Side-chain substitutions in a minibinder against an actinomycete transcriptional regulatory family protein

The target is a transcriptional regulatory family protein from Actinomycetes, or possibly one domain of it.

Target sequence: MIRDGREVHLTPTEWSMLAVLVRNRGKLVGQKELLHEVWGPAYSSETHYLRVYLAQLRRKLEIDPAHPKHLLTEAGMGYRFQE

Starting binder sequence: MHEEDFTEEELELIKEAQPQFERAVRKARAKGLSSPEYIKLLLRVVRSILREFFRRRRRRRAR

A model of the two together, with the target as the first chain:
């Protein structure tokens, strides 16, 4: 059951999400804005996509995904990349 | 439903970036770097790749 996924393979969608957050590092990116930038203008309410992909990015990029230092959630507002 | 498709150019950039990214992450983990050192190393590798990726996407949208 426990898979040892040592690979840190980022899917194209994960790369896109990371790119938006890093471009705006230090600044809040709203949920709608992030959905729009990553999935396109037809996506405005599918916020669960953000949670799923952020969790994947954290698992792949954060030293401790349970206590992220760089891929931050601003509750109810959106997400922010902190250096 | 097909909006998630990436252009061939975007996919090629991602394919080229993937090995470099994976090496950087594995290297940083093996060294036990602190969080600031770790992210600094990662951003060196990732920034040029993401910048190029984002630039192409932005030109395509013309906004």
């Amino acid at each position: 059951m426990i898979r040892d996924g040592r690979e840190v393979h980022l899917t194209p969608t994960e790369w896109s999400m990371l790119a938006v957050l890093v471009r705006n590092r230090g600044k809040l990116v709203g949920q709608k804005e992030l959905l729009h930038e990553v999935w396109g203008p037809a996506y405005s309410s599918e916020t669960h996509y953000l949670r799923v992909y952020l969790a994947q990015l954290r698992r792949k990029l954060e030293i401790d995904p349970a206590h992220p230092k760089h891929l931050l959630t601003e509750a109810g507002m959106g997400y922010r990349f902190q250096e | 439903m097909h909006e998630e498709d990436f252009t061939e150019e975007e996919l090629e950039l991602i394919k080229e970036a993937q090995p470099q990214f994976e090496r950087a992450v594995r290297k940083a983990r093996a060294k036990g770097l602190s969080s600031p050192e770790y992210i600094k190393l990662l951003l060196r590798v990732v920034r040029s790749i993401l910048r190029e990726f984002f630039r192409r996407r932005r030109r395509r949208r013309a906004r």

All structures, and all gains or losses in binding, are computed rather than measured.

The first mutant, p.Gln18Lys/p.Phe21Leu, ranks far worse than the starting design, which remains the baseline. In the binder's first helix, Gln18 hydrogen-bonds to the backbone of target Leu10, while Phe21 lies against target Val8, Leu10, Trp15 and Leu61. The mutant cannot be placed reliably on the target, and either substitution could be responsible.

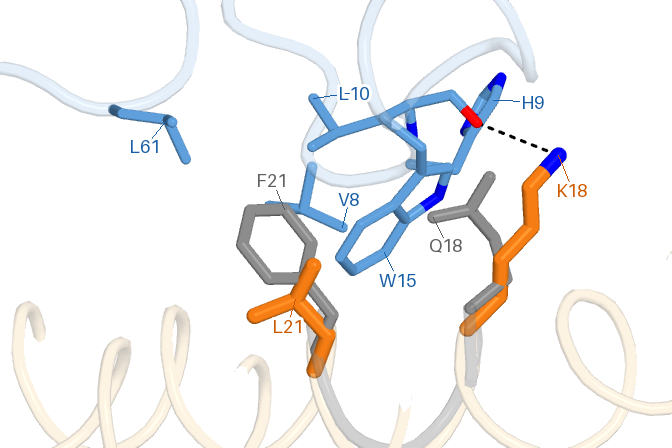
Substitutions p.Gln18Lys/p.Phe21Leu, with old side chains in gray, new ones in orange, and target Val8, His9, Leu10, Trp15 and Leu61 in blue. These views use one predicted model apiece and draw its polar contacts as dashes; the text follows the consensus of the predictions, so the two can differ.

In the binder's N-terminal loop, p.Glu4Pro is predicted to stabilize the complex and becomes the baseline. The glutamate has no steady partner, whereas proline rests against target Thr13, Val38 and Trp39. Binder Met1 also gains contacts with target Tyr49, Val52 and Tyr53, suggesting that the rigid, nonpolar ring helps settle the loop onto this largely hydrophobic surface.

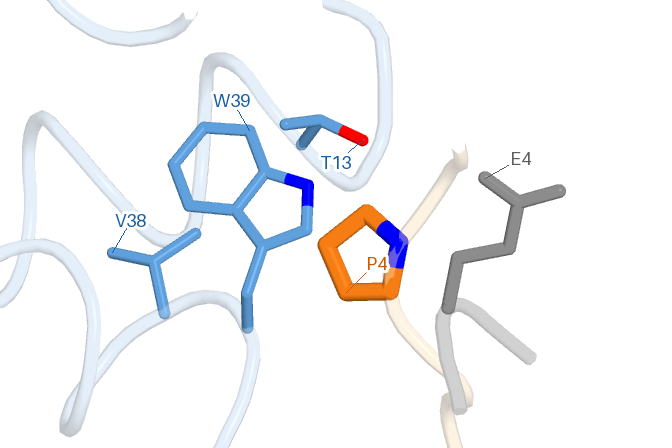
Substitution p.Glu4Pro beside target Thr13, Val38 and Trp39.

Substitution p.Leu11Tyr, in the first helix, leaves the ranking essentially unchanged and is not kept. Both side chains touch target Pro12, and the larger aromatic ring finds no additional partner.

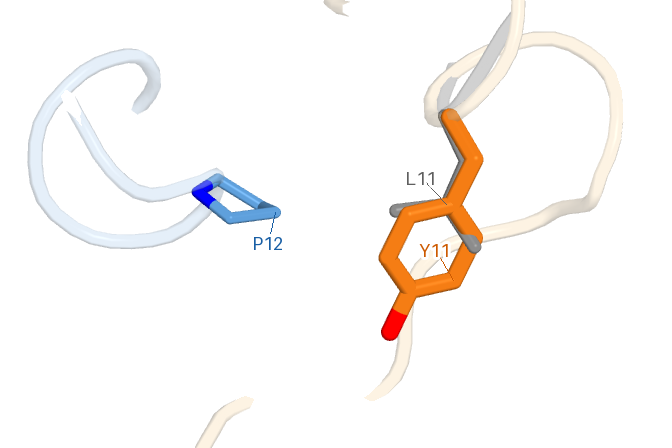
Substitution p.Leu11Tyr beside target Pro12.

The predicted effect of p.Pro4Ala/p.Ser35Asn is positive, and both substitutions are carried forward. Binder Ala4 stays against target Val38 and Trp39, and its backbone hydrogen-bonds to target Thr13. In the second helix, Asn35 preserves the serine's hydrogen bond to target His70 while adding packing against that residue and target Ile63. The longer amide may fill this site better, although its contribution cannot be separated from the loop change.

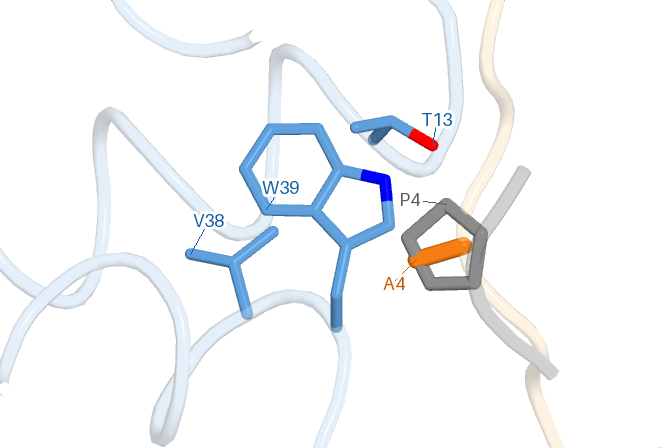
Substitution p.Pro4Ala with target Thr13, Val38 and Trp39.

Mutant p.Arg29Gln/p.Leu42Asp/p.Phe54Lys is predicted to destabilize the complex greatly and is discarded. In the baseline, binder Arg29 hydrogen-bonds to the target backbone at Arg6 and Lys60, binder Leu42 touches target Leu61, and binder Phe54 covers target Ala19, Val20 and Arg23. Putting charges at two hydrophobic contact positions is plausibly costly, but the mutant yields no dependable bound structure to confirm this.

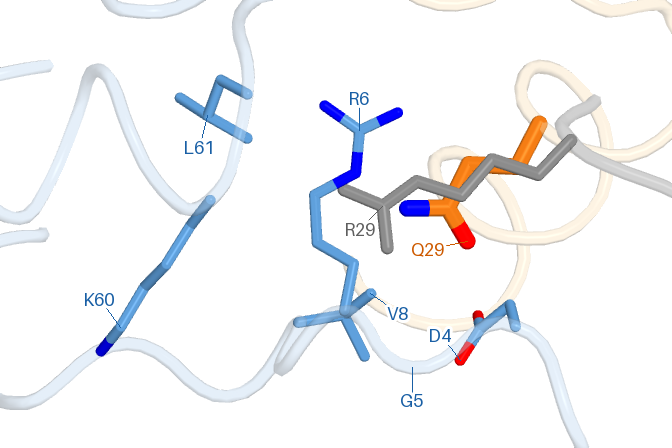
Substitution p.Arg29Gln near target Arg6, Lys60 and Leu61.

Mutant p.Leu11Val/p.Arg29Gln/p.Ile49Leu ranks far worse, so the baseline stands. All three binder positions lose their steady partners: Val11 no longer reaches target Pro12, Gln29 lacks the arginine's backbone hydrogen bonds, and Leu49 leaves target Trp15. Binder Gln18 also loses its hydrogen bonds to target His9 and Trp15, so the penalty may be spread over several sites.

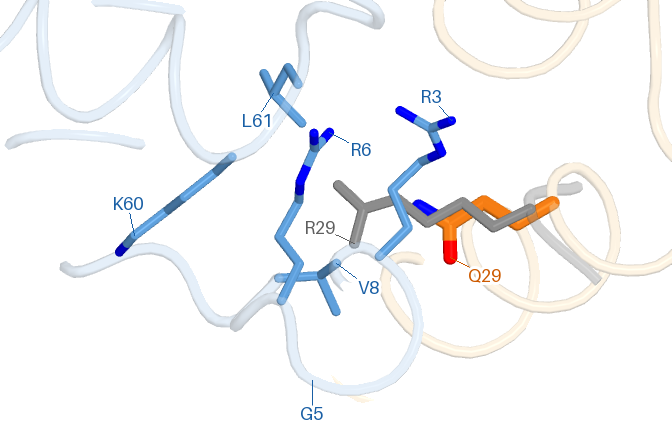
Substitution p.Arg29Gln near target Arg3, Arg6 and Lys60.

With p.Arg29Glu/p.Arg47Asp the design ranks better, and this pair of charge reversals enters the baseline. Binder Arg29 and Arg47 lie close to target Arg6 and Arg25, respectively, placing like charges together. After substitution, Asp47 in the second helix forms a salt bridge with target Arg25, while Glu29 in the first lies against target Arg3, albeit near the target's acidic Asp4. Relief of repulsion is a likely explanation, though neither reversal is tested alone.

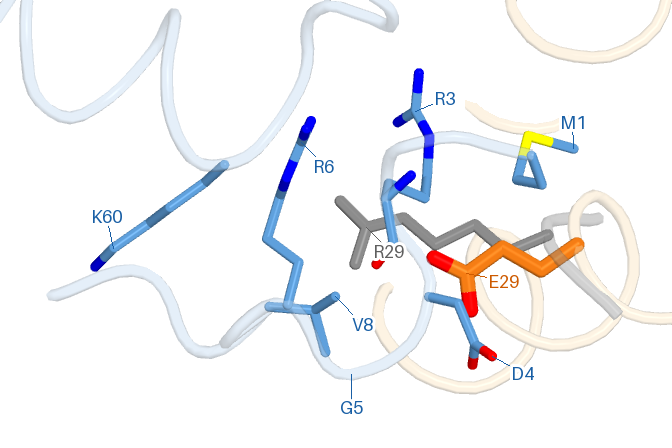
Substitution p.Arg29Glu among target Arg3, Asp4, Arg6 and Lys60.

For p.Tyr38Phe, in the second helix, the predicted effect is strongly negative, and tyrosine is retained. Binder Tyr38 lies against target Leu61 and hydrogen-bonds to its backbone. Phenylalanine loses that bond and only grazes the leucine, while binder Asn35 loses its packing against target His70. Since only a hydroxyl is removed, that group appears to anchor this part of the helix.

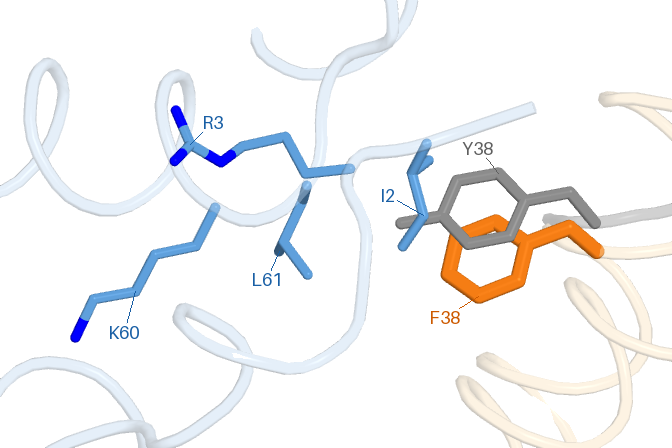
Substitution p.Tyr38Phe near target Ile2, Arg3, Lys60 and Leu61.

Mutant p.Glu29Asp ranks about level with the baseline and is not adopted. The shorter acid touches target Ile2 instead of Arg3 and no longer sits close to target Asp4. The exact reach of an acidic side chain seems to matter little here.

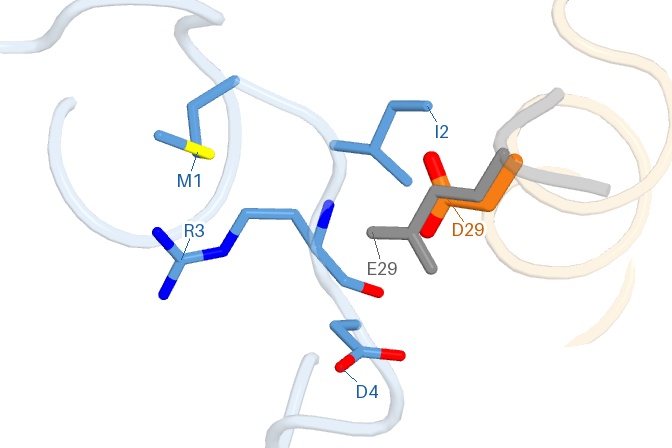
Substitution p.Glu29Asp beside target Met1, Ile2, Arg3 and Asp4.

The predicted effect of p.Met1Pro/p.Ala4Pro/p.Phe21Tyr is neutral, leaving the baseline in place. Binder Pro1 meets target Tyr49, Val52 and Tyr53, where methionine only brushes the last, and binder Pro4 trades a backbone hydrogen bond to target Thr13 for packing. Binder Tyr21 keeps the phenylalanine's contacts and hydrogen-bonds to the backbone of target Val8, but binder Gln18 loses its own bond to that backbone. These exchanges may cancel out.

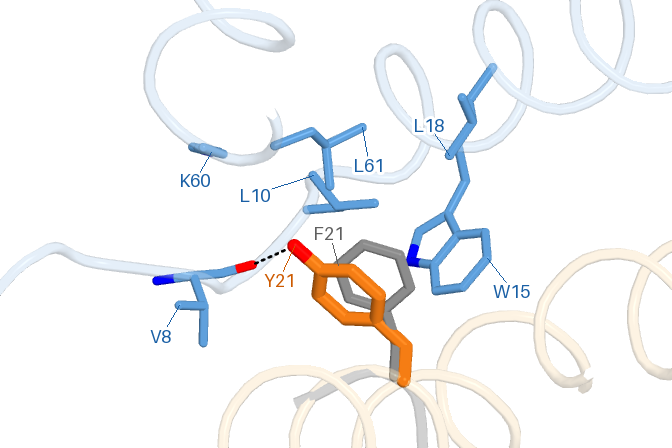
Substitution p.Phe21Tyr among target Val8, Leu10, Trp15 and Leu61.

Mutant p.Ala4Pro/p.Phe21Tyr/p.Phe53Leu is predicted to stabilize the complex, and all three substitutions are kept. Binder Pro4 and Tyr21 make the same contacts as in the preceding mutant. In the second helix, Leu53 contacts target Trp15, whereas phenylalanine lies over target Ser16 and Ala19, and the retained binder Met1 gains packing against target Tyr49 and Tyr53. Comparison of the two mutants suggests that Leu53 helps, that Pro1 masks a benefit of the shared substitutions, or both.

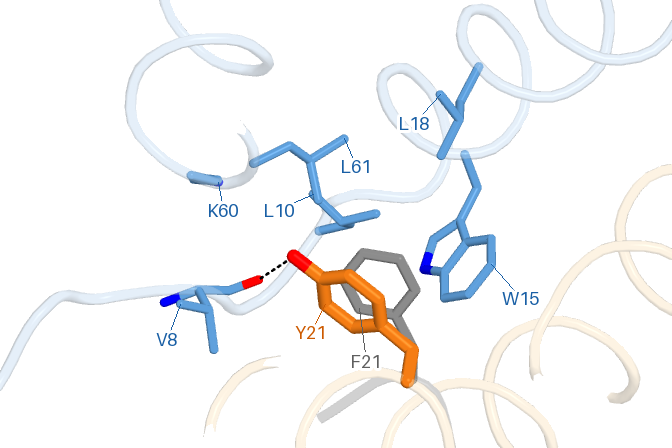
Substitution p.Phe21Tyr with target Val8, Leu10, Trp15, Leu18 and Leu61.

Mutant p.Ala17Met/p.Leu43Val ranks far worse than this new baseline and is dropped. The small binder Ala17 fits against target Trp15, whereas methionine finds no lasting contact, perhaps for lack of room. Binder Val43 keeps the leucine's partners, target Val22, Phe81 and Glu83, and adds target Arg25, but binder Tyr38 loses its packing against target Leu61 and Ile63. Either substitution could have disturbed the seating of the helices.

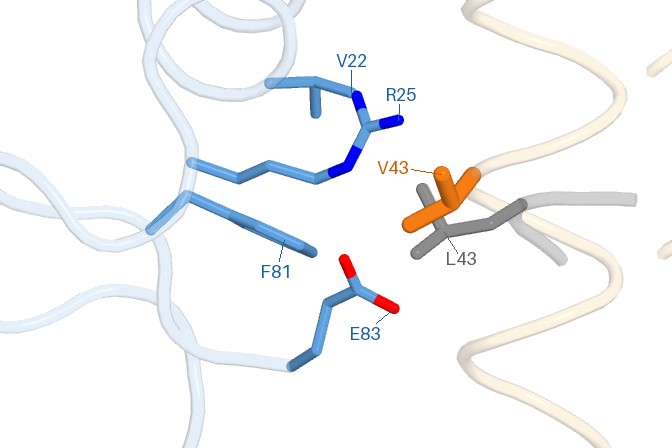
Substitution p.Leu43Val against target Val22, Arg25, Phe81 and Glu83.

A large destabilization is predicted for p.Gln18Asn/p.Tyr38Phe, which is set aside. Binder Asn18 still hydrogen-bonds to target Trp15, but exchanges the bond to target His9 for one to the backbone of target Leu10. Binder Phe38 lacks the bond to target Leu61, and binder Met1 loses its hydrophobic contacts. The missing hydroxyl, already costly alone, could account for the result, leaving the effect of the shorter amide uncertain.

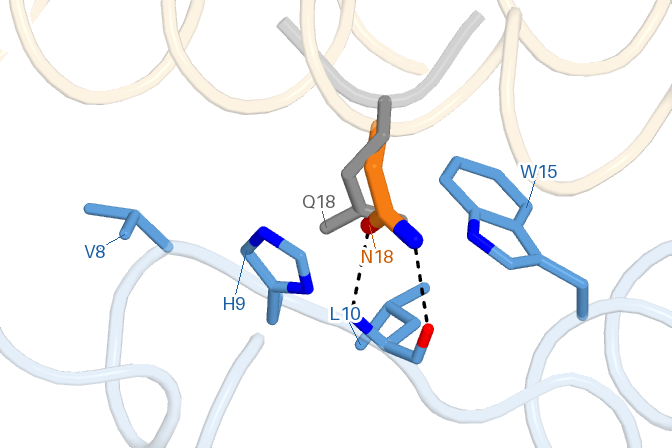
Substitution p.Gln18Asn beside target Val8, His9, Leu10 and Trp15.

In the first helix, p.Glu22Lys has a strongly negative predicted effect and is not retained. Glutamate touches target Val8 and hydrogen-bonds to target His9; lysine touches both but forms no such bond. Binder Gln18 also loses its bond to the histidine, and binder Val25 parts from target Val8. This target strand therefore seems to favor a hydrogen-bond acceptor over a positive charge at binder position 22.

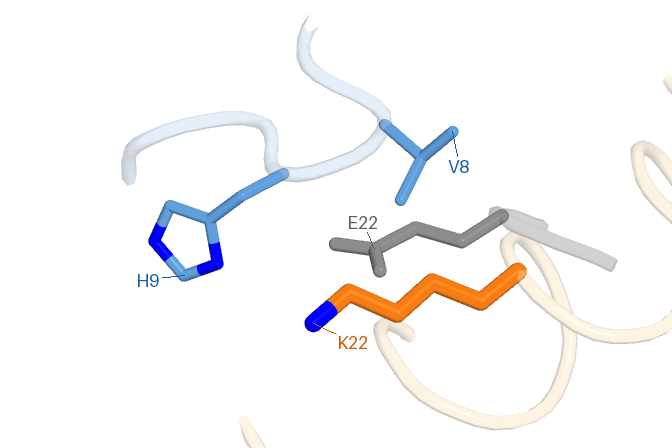
Substitution p.Glu22Lys beside target Val8 and His9.

On its own, p.Leu43Val ranks far worse, and leucine stays. Valine again keeps the leucine's partners and adds target Arg25, so the local contacts do not explain the penalty. Its shorter, β-branched side chain is less favorable in a helix and may shift the binder, consistent with binder Gln18 and Glu22 losing their bonds to target His9. This substitution could thus explain the earlier result with p.Ala17Met without any harm from methionine.

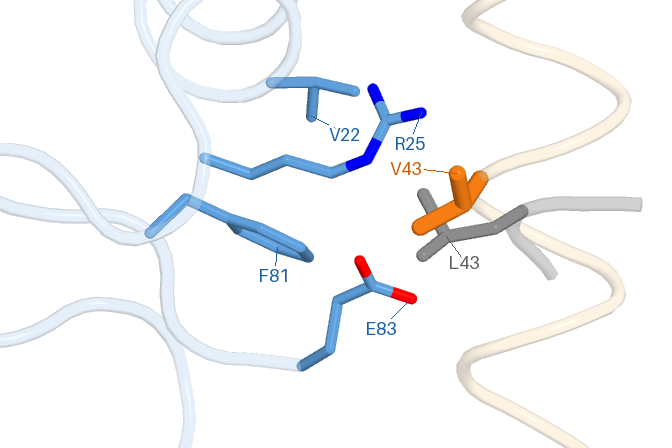
Substitution p.Leu43Val with target Val22, Arg25, Phe81 and Glu83.

Mutant p.Gln18Asn/p.Pro36Ala/p.Tyr38Phe ranks worse and is not carried forward. Binder Asn18 keeps the bonds to target His9 and Trp15 and adds one to the backbone of target Leu10, while binder position 36 makes no steady contact as either residue. Binder Phe38 leaves target Leu61 for target Ile2, and binder Tyr21 loses its bond to target Val8. Removal of the Tyr38 hydroxyl is again a plausible cause.

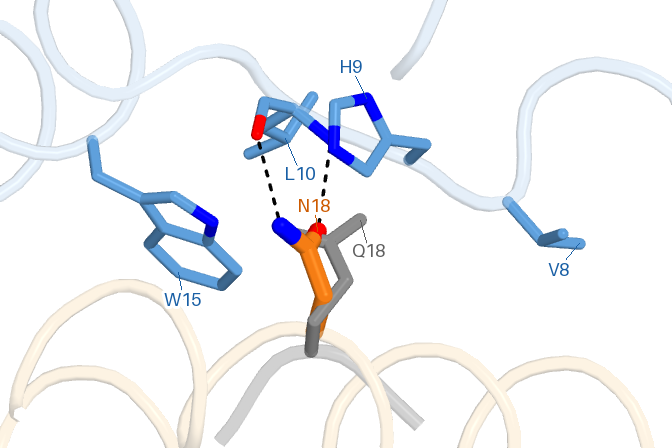
Substitution p.Gln18Asn with target Val8, His9, Leu10 and Trp15.

The best design overall carries p.Glu4Pro/p.Phe21Tyr/p.Arg29Glu/p.Ser35Asn/p.Arg47Asp/p.Phe53Leu. It ranks far better than the starting design, and its interface is predicted with confidence.

Final binder sequence: MHEPDFTEEELELIKEAQPQYERAVRKAEAKGLSNPEYIKLLLRVVDSILRELFRRRRRRRAR

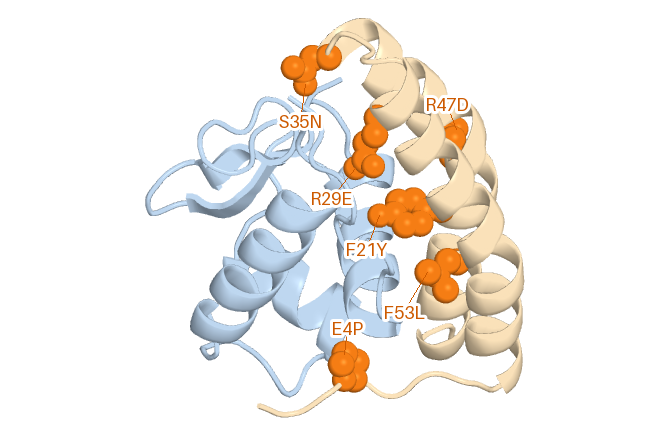
The final complex, with the target in pale blue, the binder in pale orange and side chains that differ from the start as orange spheres.

The predictions favor a binder that surrounds target Trp15 with hydrophobic side chains, here Ile14, Ala17, Tyr21, Val46, Leu50 and Leu53, and presents Leu43 to target Val22 and Phe81. A compact nonpolar residue at binder position 4, proline or alanine, suits target Val38 and Trp39. Among the polar contacts, single substitutions most clearly support binder Tyr38, bonded to the backbone of target Leu61, and binder Glu22, bonded to target His9. The amides at binder positions 18 and 35, and the preference for acids over arginine at 29 and 47, which finally pair with target Arg6 and Arg25, rest on combined substitutions.

The predictions argue against removing the hydroxyl at binder position 38, placing lysine at 22 or shortening Leu43 to valine. More tentatively, they disfavor charges at the hydrophobic binder positions 42 and 54, and basic side chains at 29 and 47 facing the target's arginines.